# An antibody Fv against a DUF427 domain-containing protein from Actinomycetes

Target sequence: MPKAVWNDVVVAESDDIVVLEGNKYFPRASVREDVLRPSEKHTVCLWKGRASYYSLELDGERAENAVVYYPEPKPDARTIADRVYFTRDIKILD

Starting Fv: VH: QVQLVQSGAEVKKPGASVKVSCKASGYTFTDDLMHWVRQAPGQGLEWMGYINFDNGKAKYNEKFKGKATMTSDTSASTAYMELSSLRSDDTAVYYCARSNEPGSFFAYWGQGTTVTVSS VL: DIVMTQSPSTLSASVGDRVTITCKASQSISSFLAWYQQKPGKAPKLLISDASTLQSGVPSRFSGSGSGTEFTLTISSLQPDDFATYFCQQAYSRSRTFGQGTKLEIK

A model of the two together, with the target as the first chain:
């Protein structure tokens, strides 16, 4: 079962993964709520739409803007709706 | 045939320091962390922290900050833990331990190093 | 820290008995729990990971169950090799914590 590991703990775990542009998208519901922190960062992809971010925080450690999602994906990216992917030093295990 | 081999038993006086080593051998581990766990005589297990072989950074259980210093020599596949200002209640068996993947449980343990602090 | 509380602290049983050891977490830890066996003078041995996954080489008489805050280790028919101390341990937090241990003694 695919897992996202950060700060030596599993932060998401699911068999329901969508791969788009090499990024592994986990269901949003599979992510531990207690490690998520809101972020005001946004970026724009012309074909996927506007990306939003979360930061991760646990045990005094923080990974800024390490979680990426598209709250309103454009039609060609609808498969990543309600999903997130992880960046930075988050390890993805298969 | 993964092995963690620790340095031998130590007897110290109060106020001294001790440095315990743990050498890893066998397969290349996918987890970069070496954990340290202590067990006082007749007692349970306490996680002390870890050292990351990849970046050289340690993370400590708050209880052991200032008592323990964890370091590594990645080229020698060896982790070290130094205990300073020893007291009689530092008498324990000290284990190194590793998981087989990040975020997992301790599948590999050293044989333990007994540190005895006698007043 | 997440406090792990085991019960009982000591258990006396005979060869062939079915025994159950319980571990309670001070908060939900999902299924991020392991069970270890430790014999005198030896390092702990991982028996069960992720609450219920039996480790390679561990006899099938060992089983684990539970999620959230309550977990059990069951030995279906005790063998002489099973008299040892058992610990649970959570990995929900970076600061791993262990239960205080359950000593399983021959009756």
């Amino acid at each position: 079962m695919p897992k996202a590991v950060w700060n030596d703990v599993v932060v998401a775990e699911s068999d329901d993964i969508v791969v788009l542009e090499g990024n592994k998208y986990f269901p949003r519901a599979s992510v531990r709520e207690d490690v998520l922190r809101p972020s005001e960062k946004h970026t724009v992809c012309l074909w996927k739409g506007r990306a939003s971010y979360y930061s991760l925080e646990l045990d005094g450690e923080r990974a800024e803007n390490a979680v990426v999602y598209y709250p309103e994906p454009k039609p060609d990216a609808r498969t990543i709706a309600d999903r997130v992917y992880f960046t930075r030093d988050i390890k993805i295990l298969d | 045939q993964v092995q963690l081999v620790q340095s031998g038993a130590e007897v110290k006086k109060p106020g001294a320091s001790v440095k315990v080593s743990c050498k890893a051998s066998g397969y290349t581990f996918t987890d970069d962390l070496m954990h340290w766990v202590r067990q006082a005589p007749g007692q349970g297990l306490e996680w002390m922290g870890y050292i990351n072989f990849d970046n050289g950074k340690a993370k400590y259980n708050e209880k052991f900050k200032g008592k323990a210093t964890m370091t590594s020599d990645t080229s020698a596949s060896t982790a070290y833990m130094e205990l300073s200002s020893l007291r009689s209640d530092d008498t324990a068996v000290y284990y190194c331990a590793r998981s087989n993947e990040p975020g997992s449980f301790f599948a590999y343990w050293g044989q333990g190093t007994t540190v005895t602090v006698s007043s | 820290d997440i406090v792990m509380t085991q019960s009982p602290s000591t258990l006396s049983a005979s060869v062939g008995d079915r025994v159950t050891i319980t571990c309670k977490a001070s908060q939900s830890i999902s299924s991020f729990l392991a069970w270890y066996q430790q014999k005198p003078g030896k390092a702990p041995k991982l028996l069960i990971s992720d609450a219920s996954t039996l480790q390679s080489g561990v006899p099938s008489r060992f089983s684990g169950s539970g999620s959230g805050t309550e977990f059990t280790l069951t030995i279906s028919s005790l063998q002489p090799d099973d008299f040892a101390t058992y610990f649970c341990q959570q990995a929900y937090s970076r600061s791993r914590t262990f239960g205080q241990g359950t000593k399983l003694e021959i009756k």

The site combined a hydrophobic strand surface (Val5, Val9, Val10, Leu93) with the Asn7–Asp8 loop and charged residues including Lys3, Arg32, Asp59, Glu61 and Lys91. All structures and binding effects described here were computed, not measured.

Binder residues are marked HC (heavy chain) or LC (light chain), and unmarked residues are the target's. Numbering is sequential along each chain. Each round changed the incumbent, the best design so far, and was judged against it.

## Round 1: HC p.Phe53Pro and LC p.Arg94Leu

With these changes, the binder was predicted to grip the target about as well, and the incumbent stayed. LC Arg94 had hydrogen-bonded to Asn7 and Asp59. Leucine kept the backbone bond to Asp59 and lay against Asn7, Val9, Leu58 and Glu61. HC position 53 made no lasting contact either way. Losses elsewhere, including the HC Glu101 salt bridge to Lys3, may have offset the new packing.

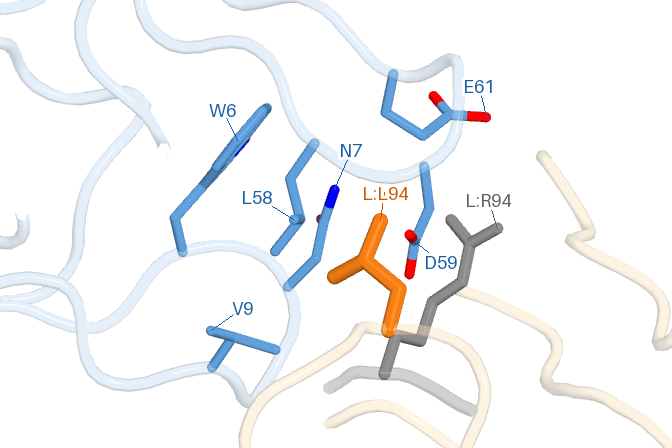
LC p.Arg94Leu near target Asn7, Val9, Leu58 and Asp59, with the old side chain gray, the new orange and the target blue. The close-ups each come from a single predicted structure, whose polar contacts are dashed; the description keeps to bonds found in a majority of the models.

## Round 2: HC p.Pro102Tyr and LC p.Phe32Tyr

This pair weakened predicted binding. HC Pro102 had rested on Val5, Lys91 and Leu93, and LC Phe32 on Val10. The variant could not be placed reliably, so its contacts offered no explanation.

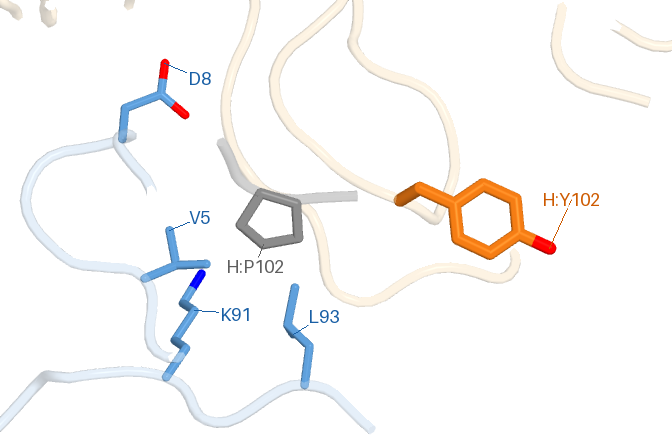
HC p.Pro102Tyr laid onto the earlier pose, with target Val5, Lys91 and Leu93.

## Round 3: HC p.Ser99Arg, LC p.Phe32Tyr and LC p.Arg94Leu

This variant was a far weaker binder in the model. HC Ser99 had made no steady contact, while the LC positions had met Val10, Asn7 and Asp59. Arginine may have been too bulky at HC position 99, but no dependable pose supported that inference.

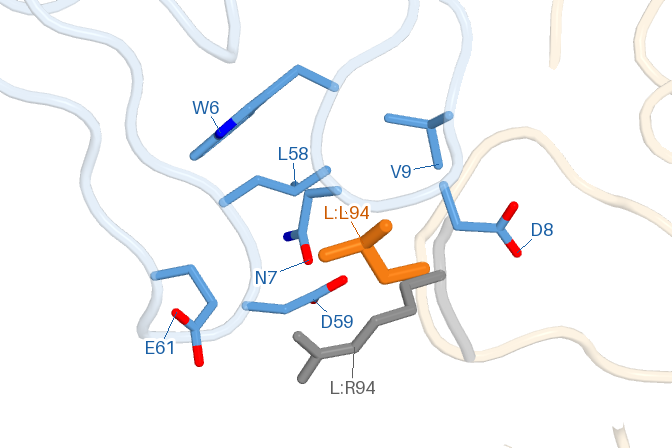
LC p.Arg94Leu laid onto the earlier pose, with target Asn7, Val9 and Asp59.

## Round 4: HC p.Asp32Gln and HC p.Lys59Phe

When these changes were applied, binding was expected to persist about unchanged, and neither was kept. The salt bridges from HC Asp32 to Lys91 and from HC Lys59 to Glu61 disappeared, and neither replacement engaged the target. LC Arg94 paired with Glu61 instead, perhaps compensating.

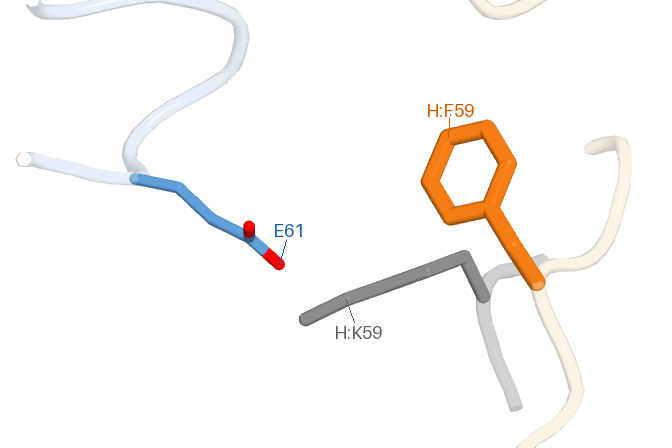
HC p.Lys59Phe beside target Glu61.

## Round 5: LC p.Ser95His and LC p.Arg96His

With both histidines, the predicted grip was far worse. LC Ser95 had only grazed Asp59, but LC Arg96 had held Asp8 through a salt bridge and a hydrogen bond to its backbone. Histidine, shorter and mostly neutral, probably replaced arginine poorly, although the variant's pose was uncertain.

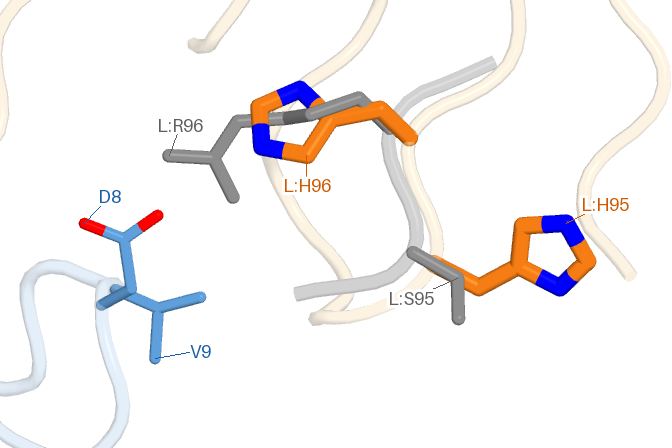
LC p.Ser95His and p.Arg96His laid onto the earlier pose, with target Asp8 and Val9.

## Round 6: HC p.Lys59Arg and HC p.Pro102Phe

These changes weakened computed binding. Arginine preserved the charge that had paired with Glu61, whereas phenylalanine put a large ring where proline had met Val5, Lys91 and Leu93. Without a trustworthy pose, the cause stayed open.

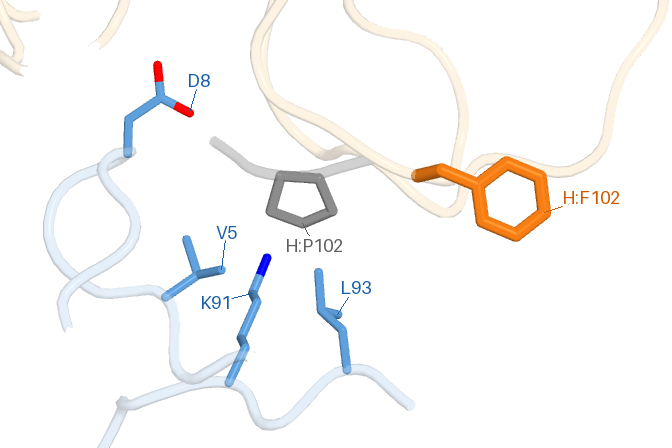
HC p.Pro102Phe laid onto the earlier pose, with target Val5, Lys91 and Leu93.

## Round 7: HC p.Glu101Asp and LC p.Arg94Met

This variant was predicted to be a much weaker binder. The acid that had paired with Lys3 was shortened, and the arginine that had bonded to Asn7 and Asp59 was removed. Either could have mattered, as no clear binding arrangement emerged.

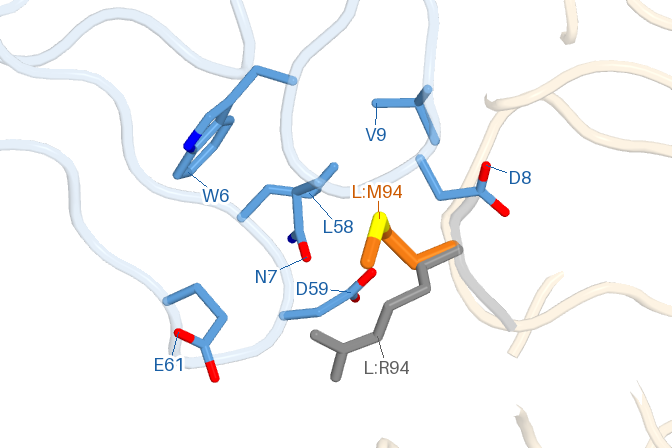
LC p.Arg94Met laid onto the earlier pose, with target Asn7, Asp59 and Glu61.

## Round 8: HC p.Glu101Gln and LC p.Tyr92Gln

When both glutamines were introduced, binding was expected to weaken sharply. HC Glu101 lost the charge that had attracted Lys3, and LC Tyr92, which had leaned on Arg32, lost its ring. Both were plausible causes, but the complex was not modelled with confidence.

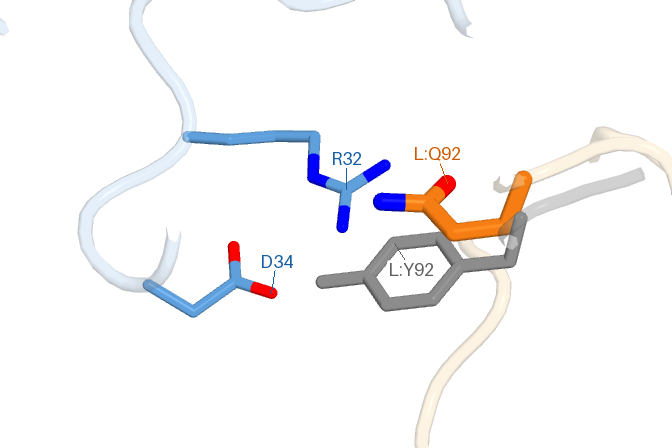
LC p.Tyr92Gln laid onto the earlier pose, with target Arg32 and Asp34.

## Round 9: LC p.Phe32Leu and LC p.Ala91Gln

With this pair, the modelled binder gripped the target worse. LC Leu32 only brushed Val10, where phenylalanine had packed, and LC Gln91, like the alanine before it, scarcely reached the target. HC Pro102 also left Val5 and Lys91. Reduced packing apparently outweighed a new salt bridge from LC Arg94 to Glu61.

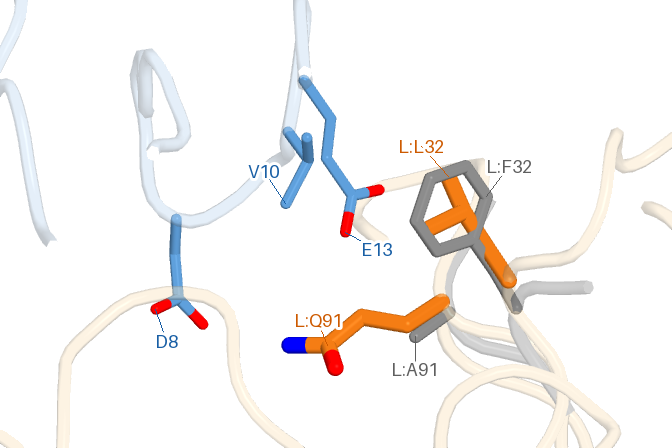
LC p.Phe32Leu and p.Ala91Gln near target Asp8, Val10 and Glu13.

## Round 10: HC p.Pro102Glu and LC p.Arg94Ala

These changes weakened predicted binding. Glutamate brought charge to a position that had faced Val5 and Leu93, while alanine could not reproduce arginine's side-chain bonds to Asn7 and Asp59. The pose was too uncertain to support either explanation.

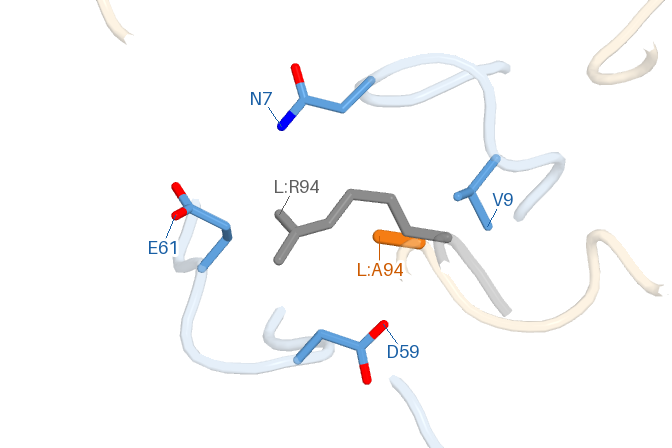
LC p.Arg94Ala near target Asn7, Val9, Asp59 and Glu61.

## Round 11: LC p.Ser30Arg and LC p.Ser31Lys

This variant was a stronger binder by prediction and became the incumbent. Neither serine had engaged the target. LC Arg30 now lay against Arg32, LC Lys31 remained free, and LC Arg94 gained a salt bridge to Glu61. Added positive charge may have suited this acid-rich target.

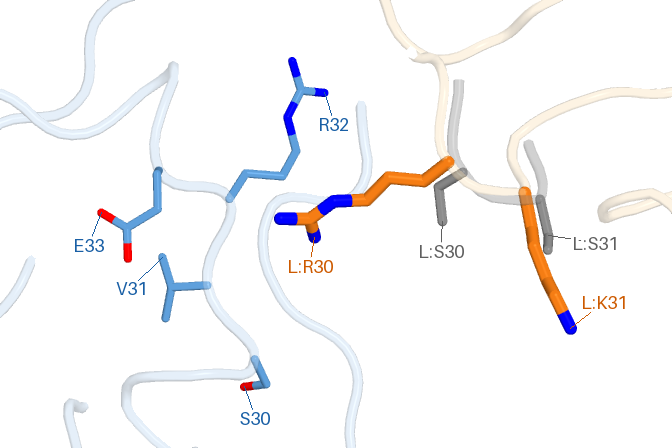
LC p.Ser30Arg and p.Ser31Lys near target Ser30, Val31, Arg32 and Glu33.

## Round 12: HC p.Ser104Val and LC p.Arg94Leu

When these changes were applied, binding was expected to strengthen greatly, and both were carried forward. HC Ser104 had lacked a stable contact, but valine settled on Val5, Asp8 and Val10. LC Leu94 traded arginine's side-chain bonds for broader packing on Asn7, Val9, Leu58 and Glu61, keeping its backbone bond to Asp59.

The pose shifted: HC His35 bonded to Asp8 and HC Tyr50 to Asn7, while HC Glu101 released Lys3. Covering the hydrophobic strands probably drove the gain. The same leucine had accompanied no improvement in rounds 1 and 3, suggesting a role for valine, but no variant isolated it.

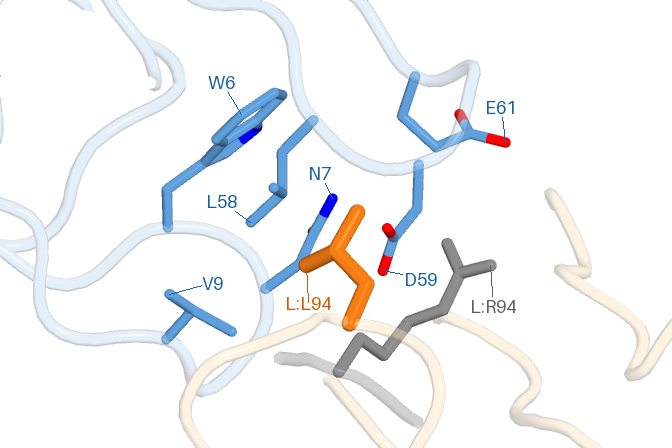
LC p.Arg94Leu near target Asn7, Val9, Leu58 and Glu61.

## Round 13: LC p.Phe32Leu and LC p.Tyr92Phe

With these changes, the computed grip was far worse. LC Phe92 retained tyrosine's packing and backbone bond with Arg32, but LC Leu32 lost hold of Val10. As in round 9, this suggested that an aromatic ring was needed to reach Val10, although the missing hydroxyl could also have mattered.

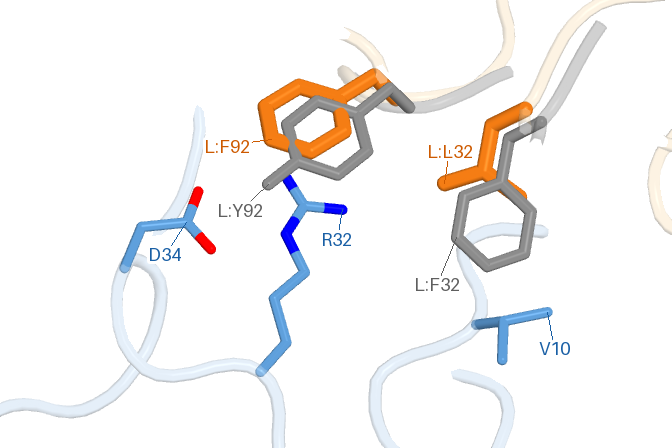
LC p.Phe32Leu and p.Tyr92Phe near target Val10, Arg32 and Asp34.

## Round 14: HC p.Asp32Tyr, HC p.Pro102Asp and LC p.Phe32Tyr

Together these strengthened predicted binding, giving a new incumbent. LC Tyr32 stayed on Val10 and added a hydrogen bond to Glu13. HC Pro102 had by then rested on Leu93 and Asp94, whereas aspartate bonded through its backbone to Lys3. HC Tyr32 gave up the salt bridge to Lys91.

Other salt bridges to Lys3 and Lys91 also went, while the HC Asp31 backbone bonded to Lys91 and HC Asn52 to Asn7. The hydrogen bonds seemingly repaid these losses. LC Tyr32 had also appeared in the setbacks of rounds 2 and 3, so any benefit from it may have depended on context.

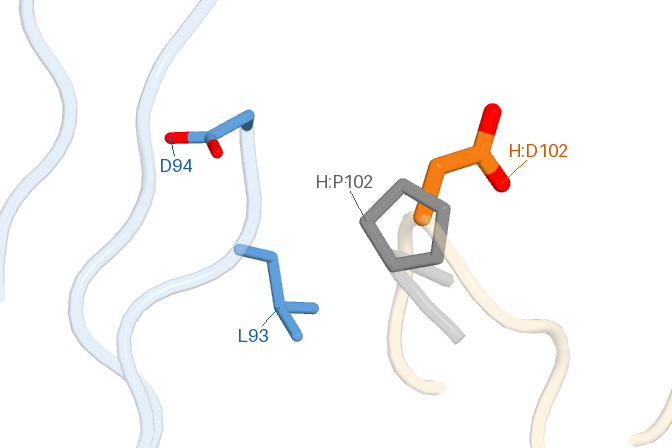
HC p.Pro102Asp near target Leu93 and Asp94.

## Round 15: LC p.Asp50Ser and LC p.Tyr92Arg

This variant was modelled as a far weaker binder. Serine removed an acid near Glu13. LC Arg92 kept tyrosine's contacts and paired with Asp34, but set its positive charge beside Arg32. That repulsion, with HC Val104 slipping off Val5 and Asp8, may have outweighed the gains.

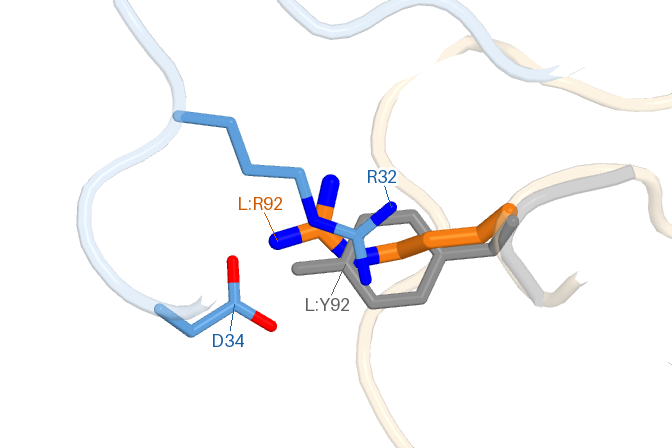
LC p.Tyr92Arg near target Arg32 and Asp34.

## Round 16: HC p.Leu33Glu, HC p.Asp102Ile and HC p.Gly103Ile

When these changes were made, binding was expected to weaken greatly. HC Leu33 had covered Asn7 and Asp8. Glutamate reached Lys91 but placed an acid next to Asp8, the likeliest cost. The isoleucines merely preserved the backbone bond to Lys3 and a glancing contact with Leu93.

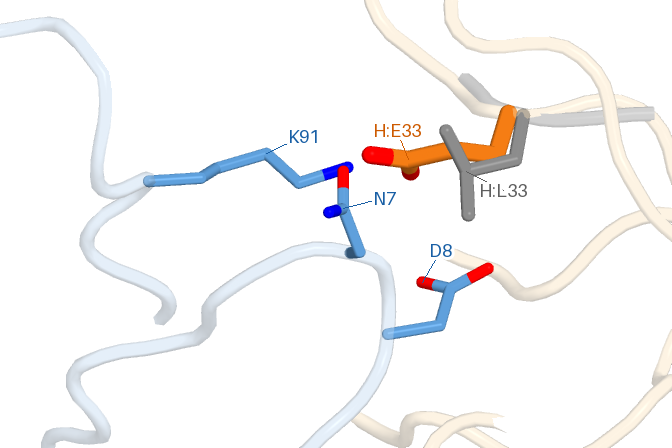
HC p.Leu33Glu near target Asn7, Asp8 and Lys91.

## Round 17: HC p.Gly103Phe and HC p.Val104Lys

With this pair, the binder was predicted to grip far worse. HC Phe103 lay on Val5, Lys91 and Leu93, where glycine had hardly touched. HC Lys104, however, kept only Val10 from valine's patch of Val5, Asp8, Val9 and Val10, and approached Lys3. Lost packing and repulsion probably dominated.

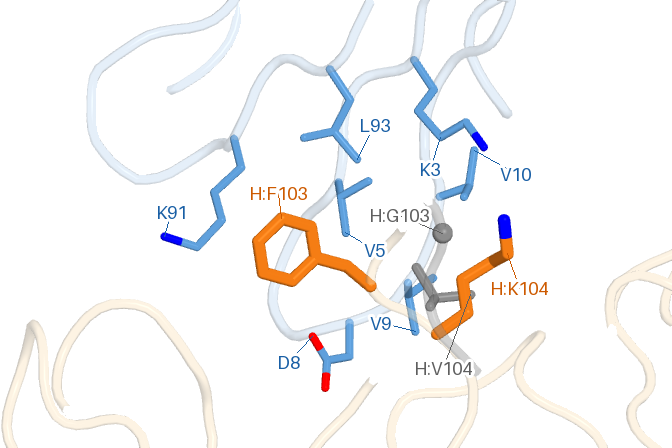
HC p.Gly103Phe and p.Val104Lys near target Lys3, Val5, Val10 and Leu93.

## The final design

The round 14 incumbent was best overall, with far stronger predicted binding than the start. It carried HC p.Asp32Tyr, p.Pro102Asp and p.Ser104Val, together with LC p.Ser30Arg, p.Ser31Lys, p.Phe32Tyr and p.Arg94Leu. Its interface was modelled with confidence.

Final Fv: VH: QVQLVQSGAEVKKPGASVKVSCKASGYTFTDYLMHWVRQAPGQGLEWMGYINFDNGKAKYNEKFKGKATMTSDTSASTAYMELSSLRSDDTAVYYCARSNEDGVFFAYWGQGTTVTVSS VL: DIVMTQSPSTLSASVGDRVTITCKASQSIRKYLAWYQQKPGKAPKLLISDASTLQSGVPSRFSGSGSGTEFTLTISSLQPDDFATYFCQQAYSLSRTFGQGTKLEIK

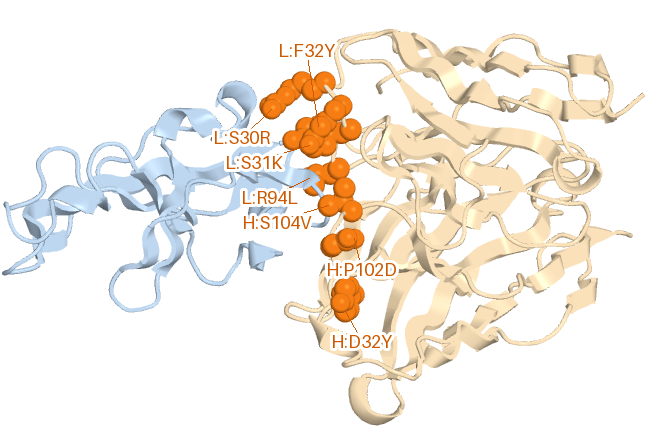
The whole final complex, with the target pale blue, the binder pale orange and side chains that differ from the start as orange spheres.

## What the target wanted

The predictions favored aliphatic side chains over the strands: valine at HC 104 on Val5, Val9 and Val10, combined with leucine at LC 94 on Val9 and Leu58. They also favored aromatic residues, with LC Tyr92 against Arg32 and LC Tyr32 against Val10. Glu13 accepted a hydrogen bond from LC Tyr32 and a salt bridge from LC Lys31.

Around Asn7 and Asp8, the preferred design offered uncharged packing from HC Leu33 and hydrogen bonds from HC His35, HC Tyr50, HC Asn52, HC Ser99 and LC Arg96. The starting salt bridges from HC Asp32 and HC Lys59 appeared dispensable.

Predicted binding fell in variants that put an acid beside Asp8, a base beside Lys3 or Arg32, leucine at LC 32, histidines at LC 95 and 96, or an aromatic ring at HC 102. Because changes always came in groups, each of these preferences remained an inference.